Designing a minibinder against the endonuclease VapC

The target was the tRNA(fMet)-specific endonuclease VapC from Bacteroidota.

Target sequence: MNLLLDTNILIYLIKDPSSQLLENVINPNKENILVSVISIGELKSIALQNNWGVRKLQTVETVLDKVSIVEVSESLINTYAEIDAFSQRRNPSYTDYPFSTPRNMGKNDLWIASTAALLGLKVVTTDADFNHLHQIFIEVQTVKPDLFRS

Starting minibinder sequence: MKRIKLDGELVQTIQKYFKSGYDKFKKLVDKAKKSGKGSYKSLKKIMKKSLKNIKKYFKKKLKNPEDWELFKLMLKRLIRRFKNLLKKFKKKK

A model of the two together, with the target as the first chain:
Amino acid sequence: MNLLLDTNILIYLIKDPSSQLLENVINPNKENILVSVISIGELKSIALQNNWGVRKLQTVETVLDKVSIVEVSESLINTYAEIDAFSQRRNPSYTDYPFSTPRNMGKNDLWIASTAALLGLKVVTTDADFNHLHQIFIEVQTVKPDLFRS
Amino acid sequence: MKRIKLDGELVQTIQKYFKSGYDKFKKLVDKAKKSGKGSYKSLKKIMKKSLKNIKKYFKKKLKNPEDWELFKLMLKRLIRRFKNLLKKFKKKK
């Protein structure tokens, strides 16, 4: 299954560009790696806020050369609405929910999840924000931060 | 740096076709559940034929390799949705 890296995973790869974690933990089956333009926007903002130097910016380019970038478009709108309504427990197409409390997902996370759902991607993430969508809209792989050895 | 463009017209066309196929199959599964006279094996056969027909239709229509790759990515979700309908049918039996 092809992978969609969330923003935090992308940042970890840039801060510690060891290919061992990428090759052995994140992508052991050598699937295609995709990143949403949303995550690239967040990454570039973080680089500016932290005044990243030439070496780190070169690492960004090296990492981005290894991924495919998915653009945001109107084609994601219906999927976005389905996921958000489902997360709020108010999607009429669903009678059973694997969670009891409605979730107001972050807007960037909604776009990322919508991209993964439309294209049948596995979201690789460090947090629980996508877990309620697992095996319903997307596949989710959660990677614990202690695996990044930083 | 490879870019994946989400052509809105193409995506909407594919989504419409997938929705139609999903709704038809869901009706068949629901009818089999209500009557008590369906088999998992026969529904699975119908699912496989429906997916094969969808692939064949778009393979003829989509001459651009990029459009075909986009279709194949989107098809993965439809396959998952069809399998989930069969899973729910089997668990109730």

All structures and effects on binding described here were predicted by computer, not measured.

The first design, Val11Leu, scored below the starting minibinder, which served as the initial reference. Val11, in the binder's first helix, had rested against target Ser75 and Leu118. Leucine is also hydrophobic but reaches further, so it may have crowded this spot. The complex could not be modelled reliably, leaving the new contacts unknown.

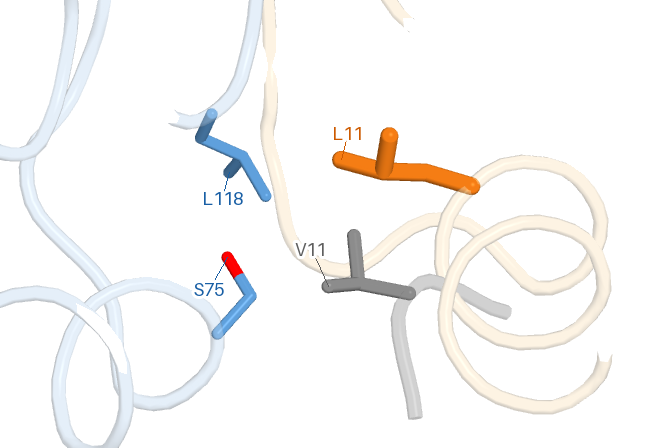
Val11Leu beside target Ser75 and Leu118, with the old side chain in gray, the new one in orange and target residues in blue. Throughout, dashed lines are the polar contacts of just the one model drawn; only those that persist from model to model count as bonds in the text.

With Ile4Met+Met74Phe, the modelled interface deteriorated. Binder Ile4 lay in a strand, forming backbone hydrogen bonds with target Ile69 and Glu71 while its side chain met target Leu34, Ser68 and Val70. Met74, in the binder's third helix, leaned on target Leu118. Isoleucine favors strands more than methionine does, and phenylalanine is bulkier and stiffer than methionine. Either swap could have hurt, and no dependable arrangement emerged to tell them apart.

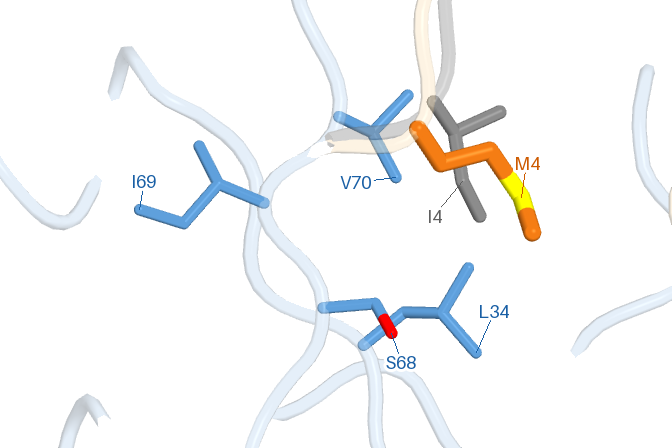
Ile4Met with target Leu34, Ser68, Ile69 and Val70.

Val11Ala+Gln15Ala was predicted to destabilize the complex, whose geometry became uncertain. Binder Gln15, a helical turn beyond Val11, had only grazed target Ser75, Asn78, Thr79 and Leu118. Shortening both side chains probably left this patch poorly covered. Together with the leucine result, this suggested that valine's size suited position 11, although the loss of glutamine could also have been responsible.

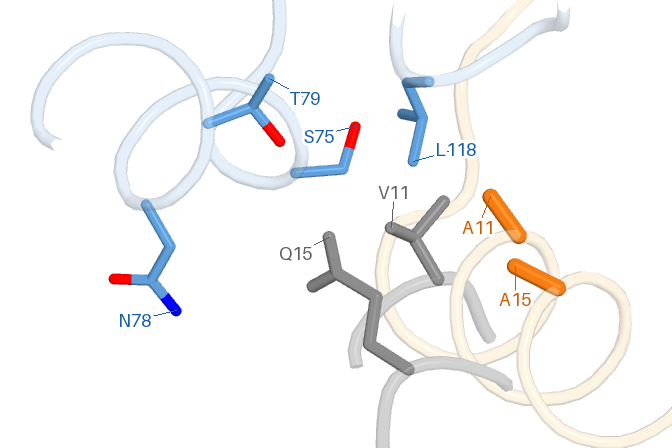
Val11Ala+Gln15Ala near target Ser75, Asn78, Thr79 and Leu118.

Met1Leu+Met74Gln also scored below the reference. The binder's terminal Met1 had lain against target Leu64 and Ile69, and leucine preserved its nonpolar character. Glutamine at binder position 74 was the greater chemical change, putting a polar amide where methionine had met target Leu118. That made it a plausible cause, but the swaps came together and the binder's placement was unresolved.

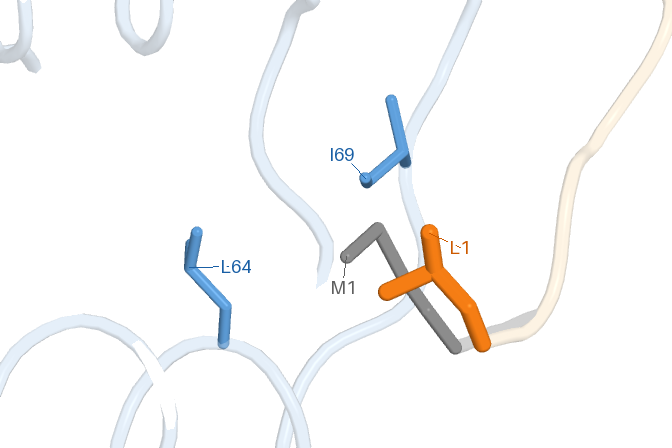
Met1Leu next to target Leu64 and Ile69.

Lys76Leu left the modelled interface essentially unchanged. In the binder's third helix, lysine had brushed target Asn2, Leu119 and Gly120, and leucine stayed in light contact with the latter two. A hydrophobic side chain helps mainly when it buries surface, and this one apparently sat too far out. The starting design remained the reference.

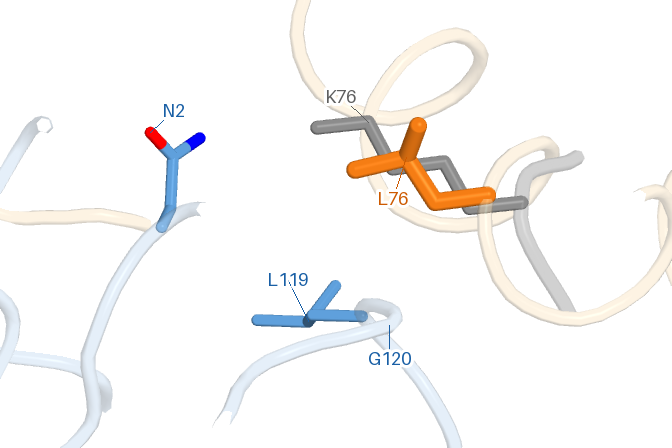
Lys76Leu near target Asn2, Leu119 and Gly120.

The modelled interface improved with Arg80Asn+Asn84Phe, both in the binder's third helix. Arg80 had formed a salt bridge with target Glu139, whereas asparagine merely skimmed target Met1. At binder position 84, both the old and new side chains made only faint contact with target Gln135. Meanwhile, binder Arg77 gained hydrogen bonds to the backbone of target Ile136 and Phe137. The benefit may therefore have come from the helix settling differently, and neither swap could be credited alone. The salt bridge was dispensable in this combination, which became the reference.

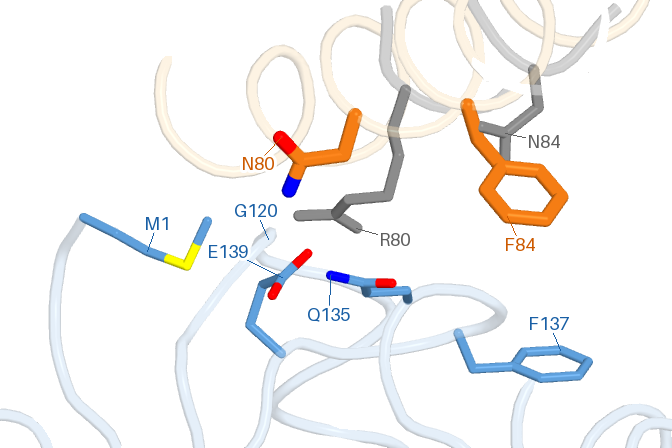
Arg80Asn+Asn84Phe with target Met1, Gly120, Gln135, Phe137 and Glu139.

Val11Arg scored far below the new reference and yielded no trustworthy model of the complex. A long, charged side chain replaced the compact binder valine beside target Ser75 and Leu118. Arginine needs room and either water or polar partners, which this spot probably could not supply. All the replacements tried here were consistent with a preference for a modest nonpolar residue.

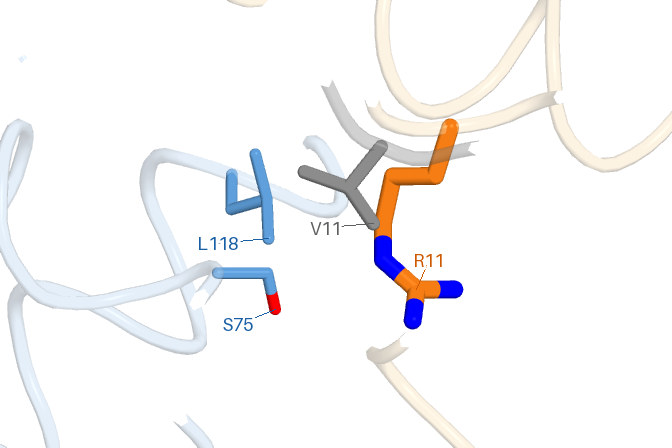
Val11Arg beside target Ser75 and Leu118.

Leu6Asn+Gly8Ser was predicted to destabilize the complex severely. Both positions lay in the loop after the binder's strand. Leu6 had nestled among target Val70, Glu71, Leu76 and Leu118, with backbone hydrogen bonds to target Glu71, Ser73 and Ser75, and binder Gly8 had also bonded to Ser75 through its backbone. Asparagine is a poor substitute for leucine among hydrophobic neighbors, and serine cannot readily adopt every backbone shape open to glycine. Either could have upset the loop, but the resulting structure was too uncertain to show how.

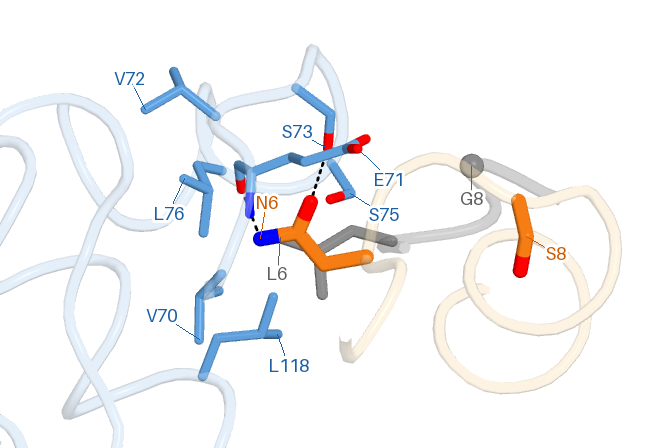
Leu6Asn+Gly8Ser with target Val70, Glu71, Ser73, Ser75, Leu76 and Leu118.

With Met74Val+Phe84Tyr, the modelled interface deteriorated sharply, and the binder had no well-defined position. Valine is shorter than methionine and less comfortable in a helix, so it may have lost the contact with target Leu118 or disturbed the binder's fold. Tyrosine added a hydroxyl to a binder ring that had only grazed target Gln135. Every design that replaced Met74 had fared worse, but each also carried another swap.

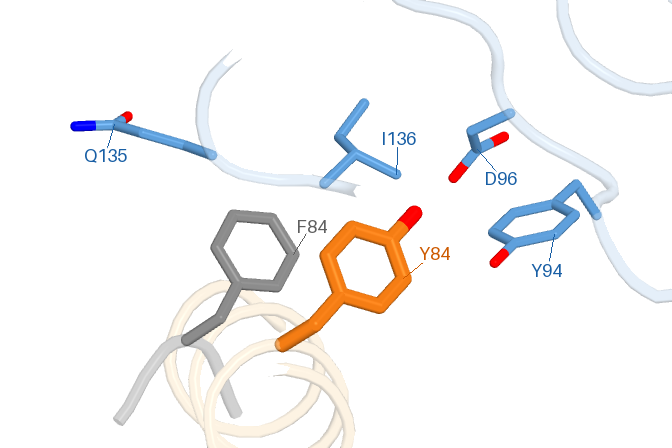
Phe84Tyr near target Tyr94, Asp96, Gln135 and Ile136.

Arg77Ala scored far above the reference and took its place. The binder's arginine had pressed against target Ala117 and Phe137 and hydrogen-bonded to the backbone of target Ile136 and Phe137. Alanine made only light contact with target Ala117, Leu118, Leu119 and Gly120. Elsewhere, binder Arg81 gained a salt bridge with target Glu82, binder Gln15 a hydrogen bond to the backbone of target Ser75, and binder Met1 contact with target Leu64. Binder Val11 and Met74 lost their packing on the target.

These scattered changes suggested that the bulky arginine had been holding the binder in a less favorable position. A residue can form attractive hydrogen bonds and still obstruct a better overall fit.

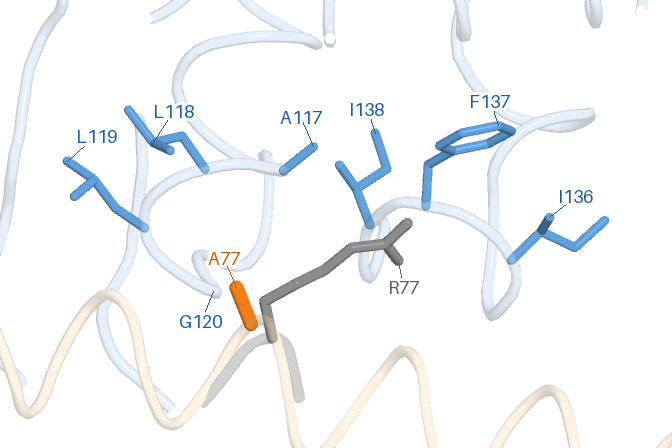
Arg77Ala with target Ala117, Leu118, Leu119, Gly120, Ile136 and Phe137.

Leu70Phe was predicted to destabilize the complex. The leucine, in the binder's third helix, had just reached target Leu119, while phenylalanine found no consistent partner on the target. Binder Lys26 gained packing on target Tyr94 and binder Met74 regained it on target Leu118, but binder Met1 and Lys76 lost theirs on target Leu64 and Gly120, respectively. The ring may have shifted the binder without adding anything itself, though the contacts gave no clear explanation.

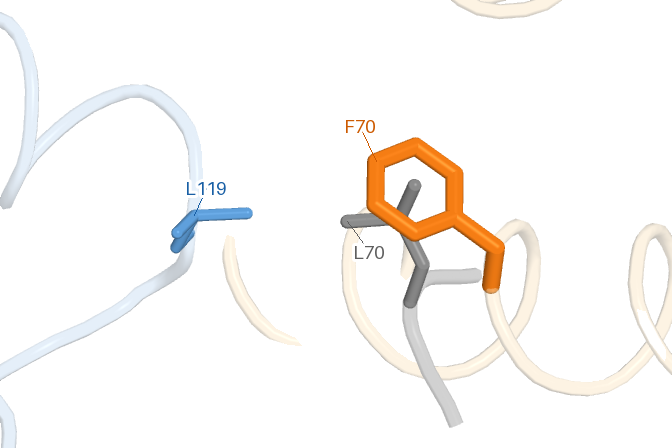
Leu70Phe near target Leu119.

The modelled interface deteriorated greatly with Leu70Tyr+Phe84Lys, and no reliable structure was obtained. In the current reference, binder Phe84 had come to rest on target Tyr94 and Ile136, so lysine replaced a ring in hydrophobic company with a flexible, charged chain. Tyrosine also put an aromatic group at binder position 70, where phenylalanine had already been unfavorable. Both swaps could have contributed.

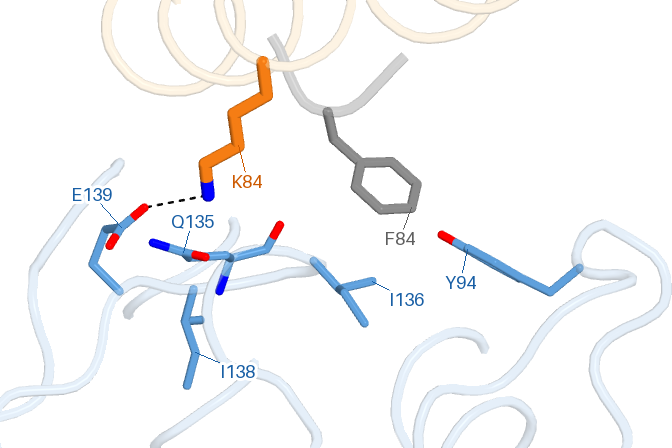
Phe84Lys with target Tyr94, Gln135, Ile136, Ile138 and Glu139.

Ile4Lys+Phe84Ala scored far below the reference. Lysine at binder position 4 still lay against target Leu34 and Val70 and also reached Ser68, but the backbone pairing kept target Ile69 and lost Glu71. Nearby, binder Leu6 lost its hydrogen bonds to target Ser73 and Ser75 and its packing on Leu118, although binder Val11 regained contact with Ser75 and Leu118. Alanine at binder position 84 gave up the packing on target Tyr94 and Ile136 and merely brushed Gln135. Two separate anchors thus appeared to loosen, and their shares of the loss could not be separated.

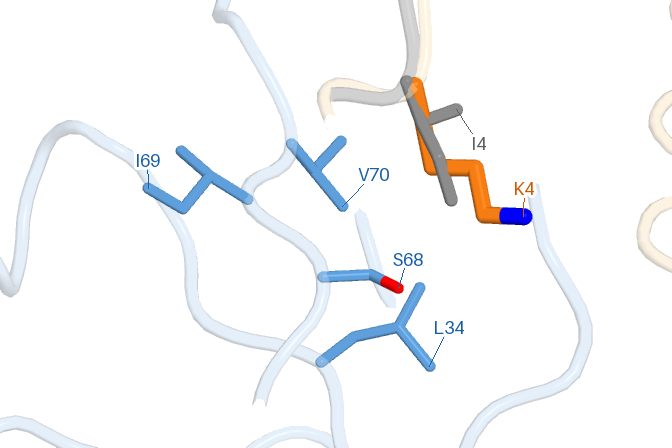
Ile4Lys with target Leu34, Ser68, Ile69 and Val70.

Leu73Phe+Ala77Gly was predicted to stabilize the complex and became the reference. In the binder's third helix, Leu73 had packed against target Leu119, and phenylalanine extended that contact to target Leu34 and Leu121. Glycine kept the same light contacts as alanine. Binder Lys26 gained packing on target Tyr94, while binder Met1 and Ile4 lost theirs on target Leu64 and Leu34, respectively. A broad ring spanning a cluster of leucines was an appealing explanation, but glycine might also have helped by leaving more room, and neither swap was tried alone.

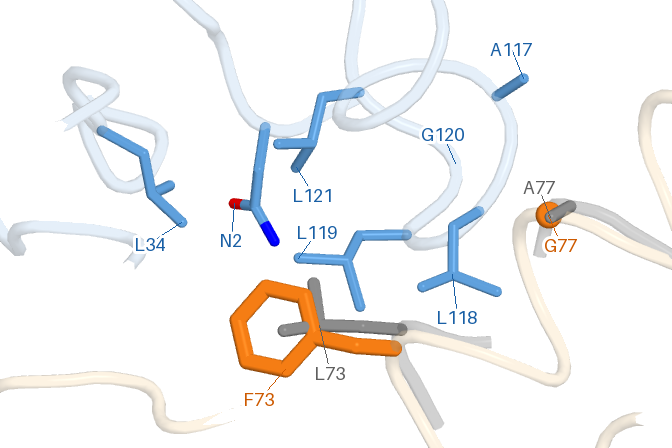
Leu73Phe+Ala77Gly with target Leu34, Ala117, Leu118, Leu119, Gly120 and Leu121.

Tyr57His scored about level with the reference and was not kept. Neither residue at this position, in the binder's second helix, made lasting contact with the target, which probably explained the indifference. Binder Leu6 picked up target Leu119 and binder Lys26 lost target Tyr94, with no evident net effect.

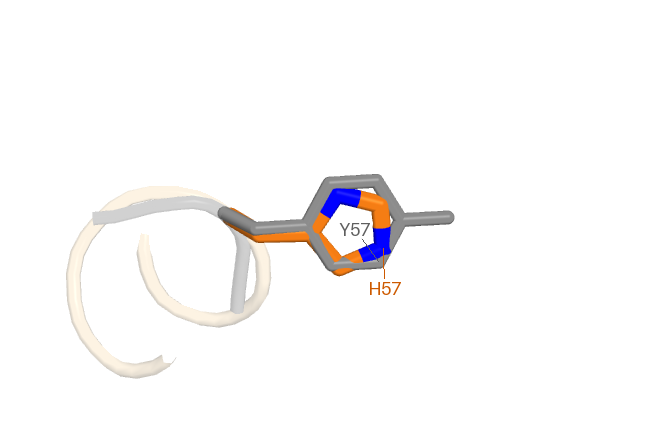
Tyr57His, with no target residue close enough to be drawn.

Met1Gly made no appreciable difference to the modelled interface, so the reference stood. Methionine had packed on target Ile69, whereas glycine only skimmed target Leu64, Asp65 and Val67. Binder Arg3 moved against Ile69, perhaps compensating. The terminal side chain seemed dispensable here, which lent some support to suspecting Met74Gln in the earlier Met1Leu+Met74Gln design.

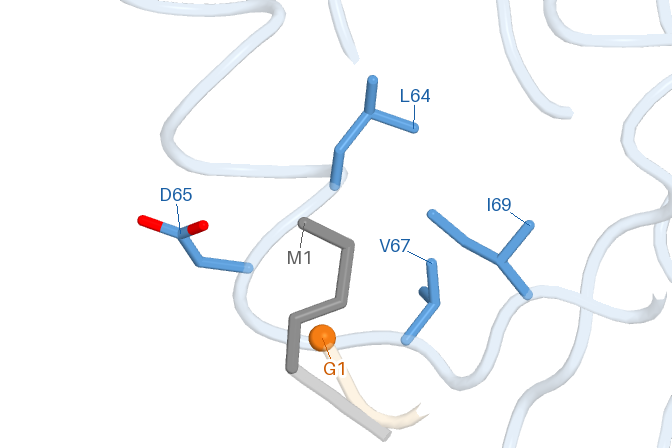
Met1Gly near target Leu64, Asp65, Val67 and Ile69.

Lys5Thr+Ile54Thr was predicted to leave the stability of the complex about the same, and it was not carried forward. Lys5, just after the binder's strand, had lain along target Glu71, which the shorter threonine hardly reached. Binder position 54, in the second helix, had no regular target contact before or after. Binder Asp7 gained a hydrogen bond to target Ser73 and binder Leu6 gained packing on target Leu119, while binder Lys26 lost target Tyr94. These changes may simply have balanced.

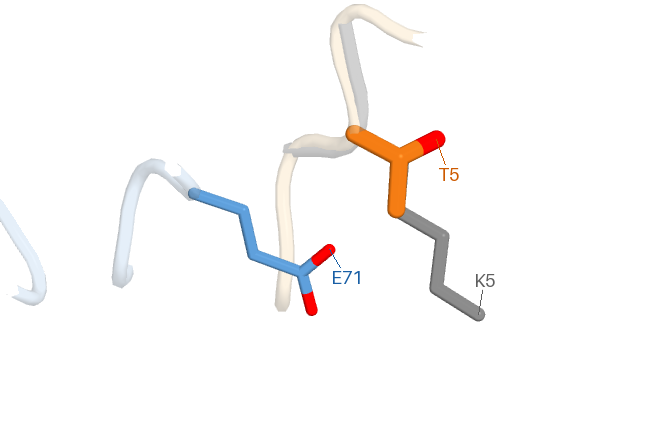
Lys5Thr beside target Glu71.

The best design overall was the one produced by Leu73Phe+Ala77Gly. Relative to the start it carried Leu73Phe+Arg77Gly+Arg80Asn+Asn84Phe, all in the third helix. It scored far above the starting design, and its interface was modelled with confidence.

Final sequence: MKRIKLDGELVQTIQKYFKSGYDKFKKLVDKAKKSGKGSYKSLKKIMKKSLKNIKKYFKKKLKNPEDWELFKFMLKGLINRFKFLLKKFKKKK

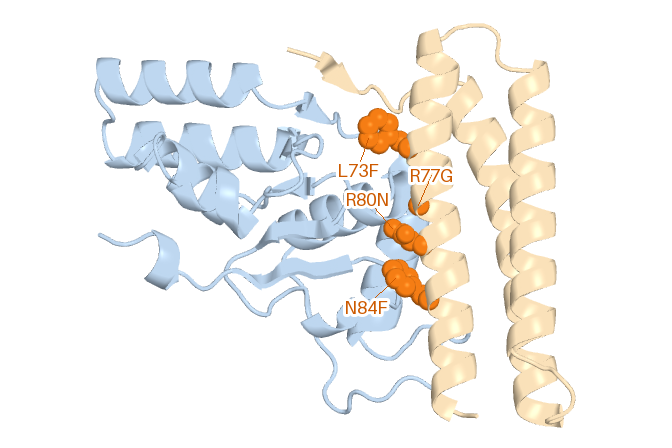
The whole final complex, with the target in pale blue, the binder in pale orange and side chains that differ from the start as orange spheres.

For this target, the predictions favored a paired strand supported by hydrophobic anchors. Binder Lys2 and Ile4 bonded through their backbones to target Ile69, with Ile4 also pairing with Glu71 and covering Val70. Binder Leu6 sat among target Val70, Leu76 and Leu118, in a loop bonded to Ser73 and Ser75. On the binder's third helix, the favored combination was Phe73 against target Leu34, Leu119 and Leu121, a very small residue at 77, and Phe84 along target Gln135 to Glu139. Removing the arginine at 77 was the clearest gain attributable to a single swap.

Polar contacts surrounded these anchors in the final model. Binder Arg3, Lys33 and Arg81 formed salt bridges with target Glu71, Asp96 and Glu82, respectively, and binder Gln15, Tyr22, Lys26, Lys87 and Lys88 added hydrogen bonds, though none was tested alone. Binder positions 1, 5, 54, 57 and 76 tolerated the swaps that scored level. The predictions argued against bulk at binder position 77, an aromatic ring at 70, and anything larger than valine or charged at 11. Less firmly, because the evidence came from paired swaps, they favored keeping Ile4, Leu6, Gly8, Met74 and Phe84, and keeping polar or charged side chains off the hydrophobic anchors.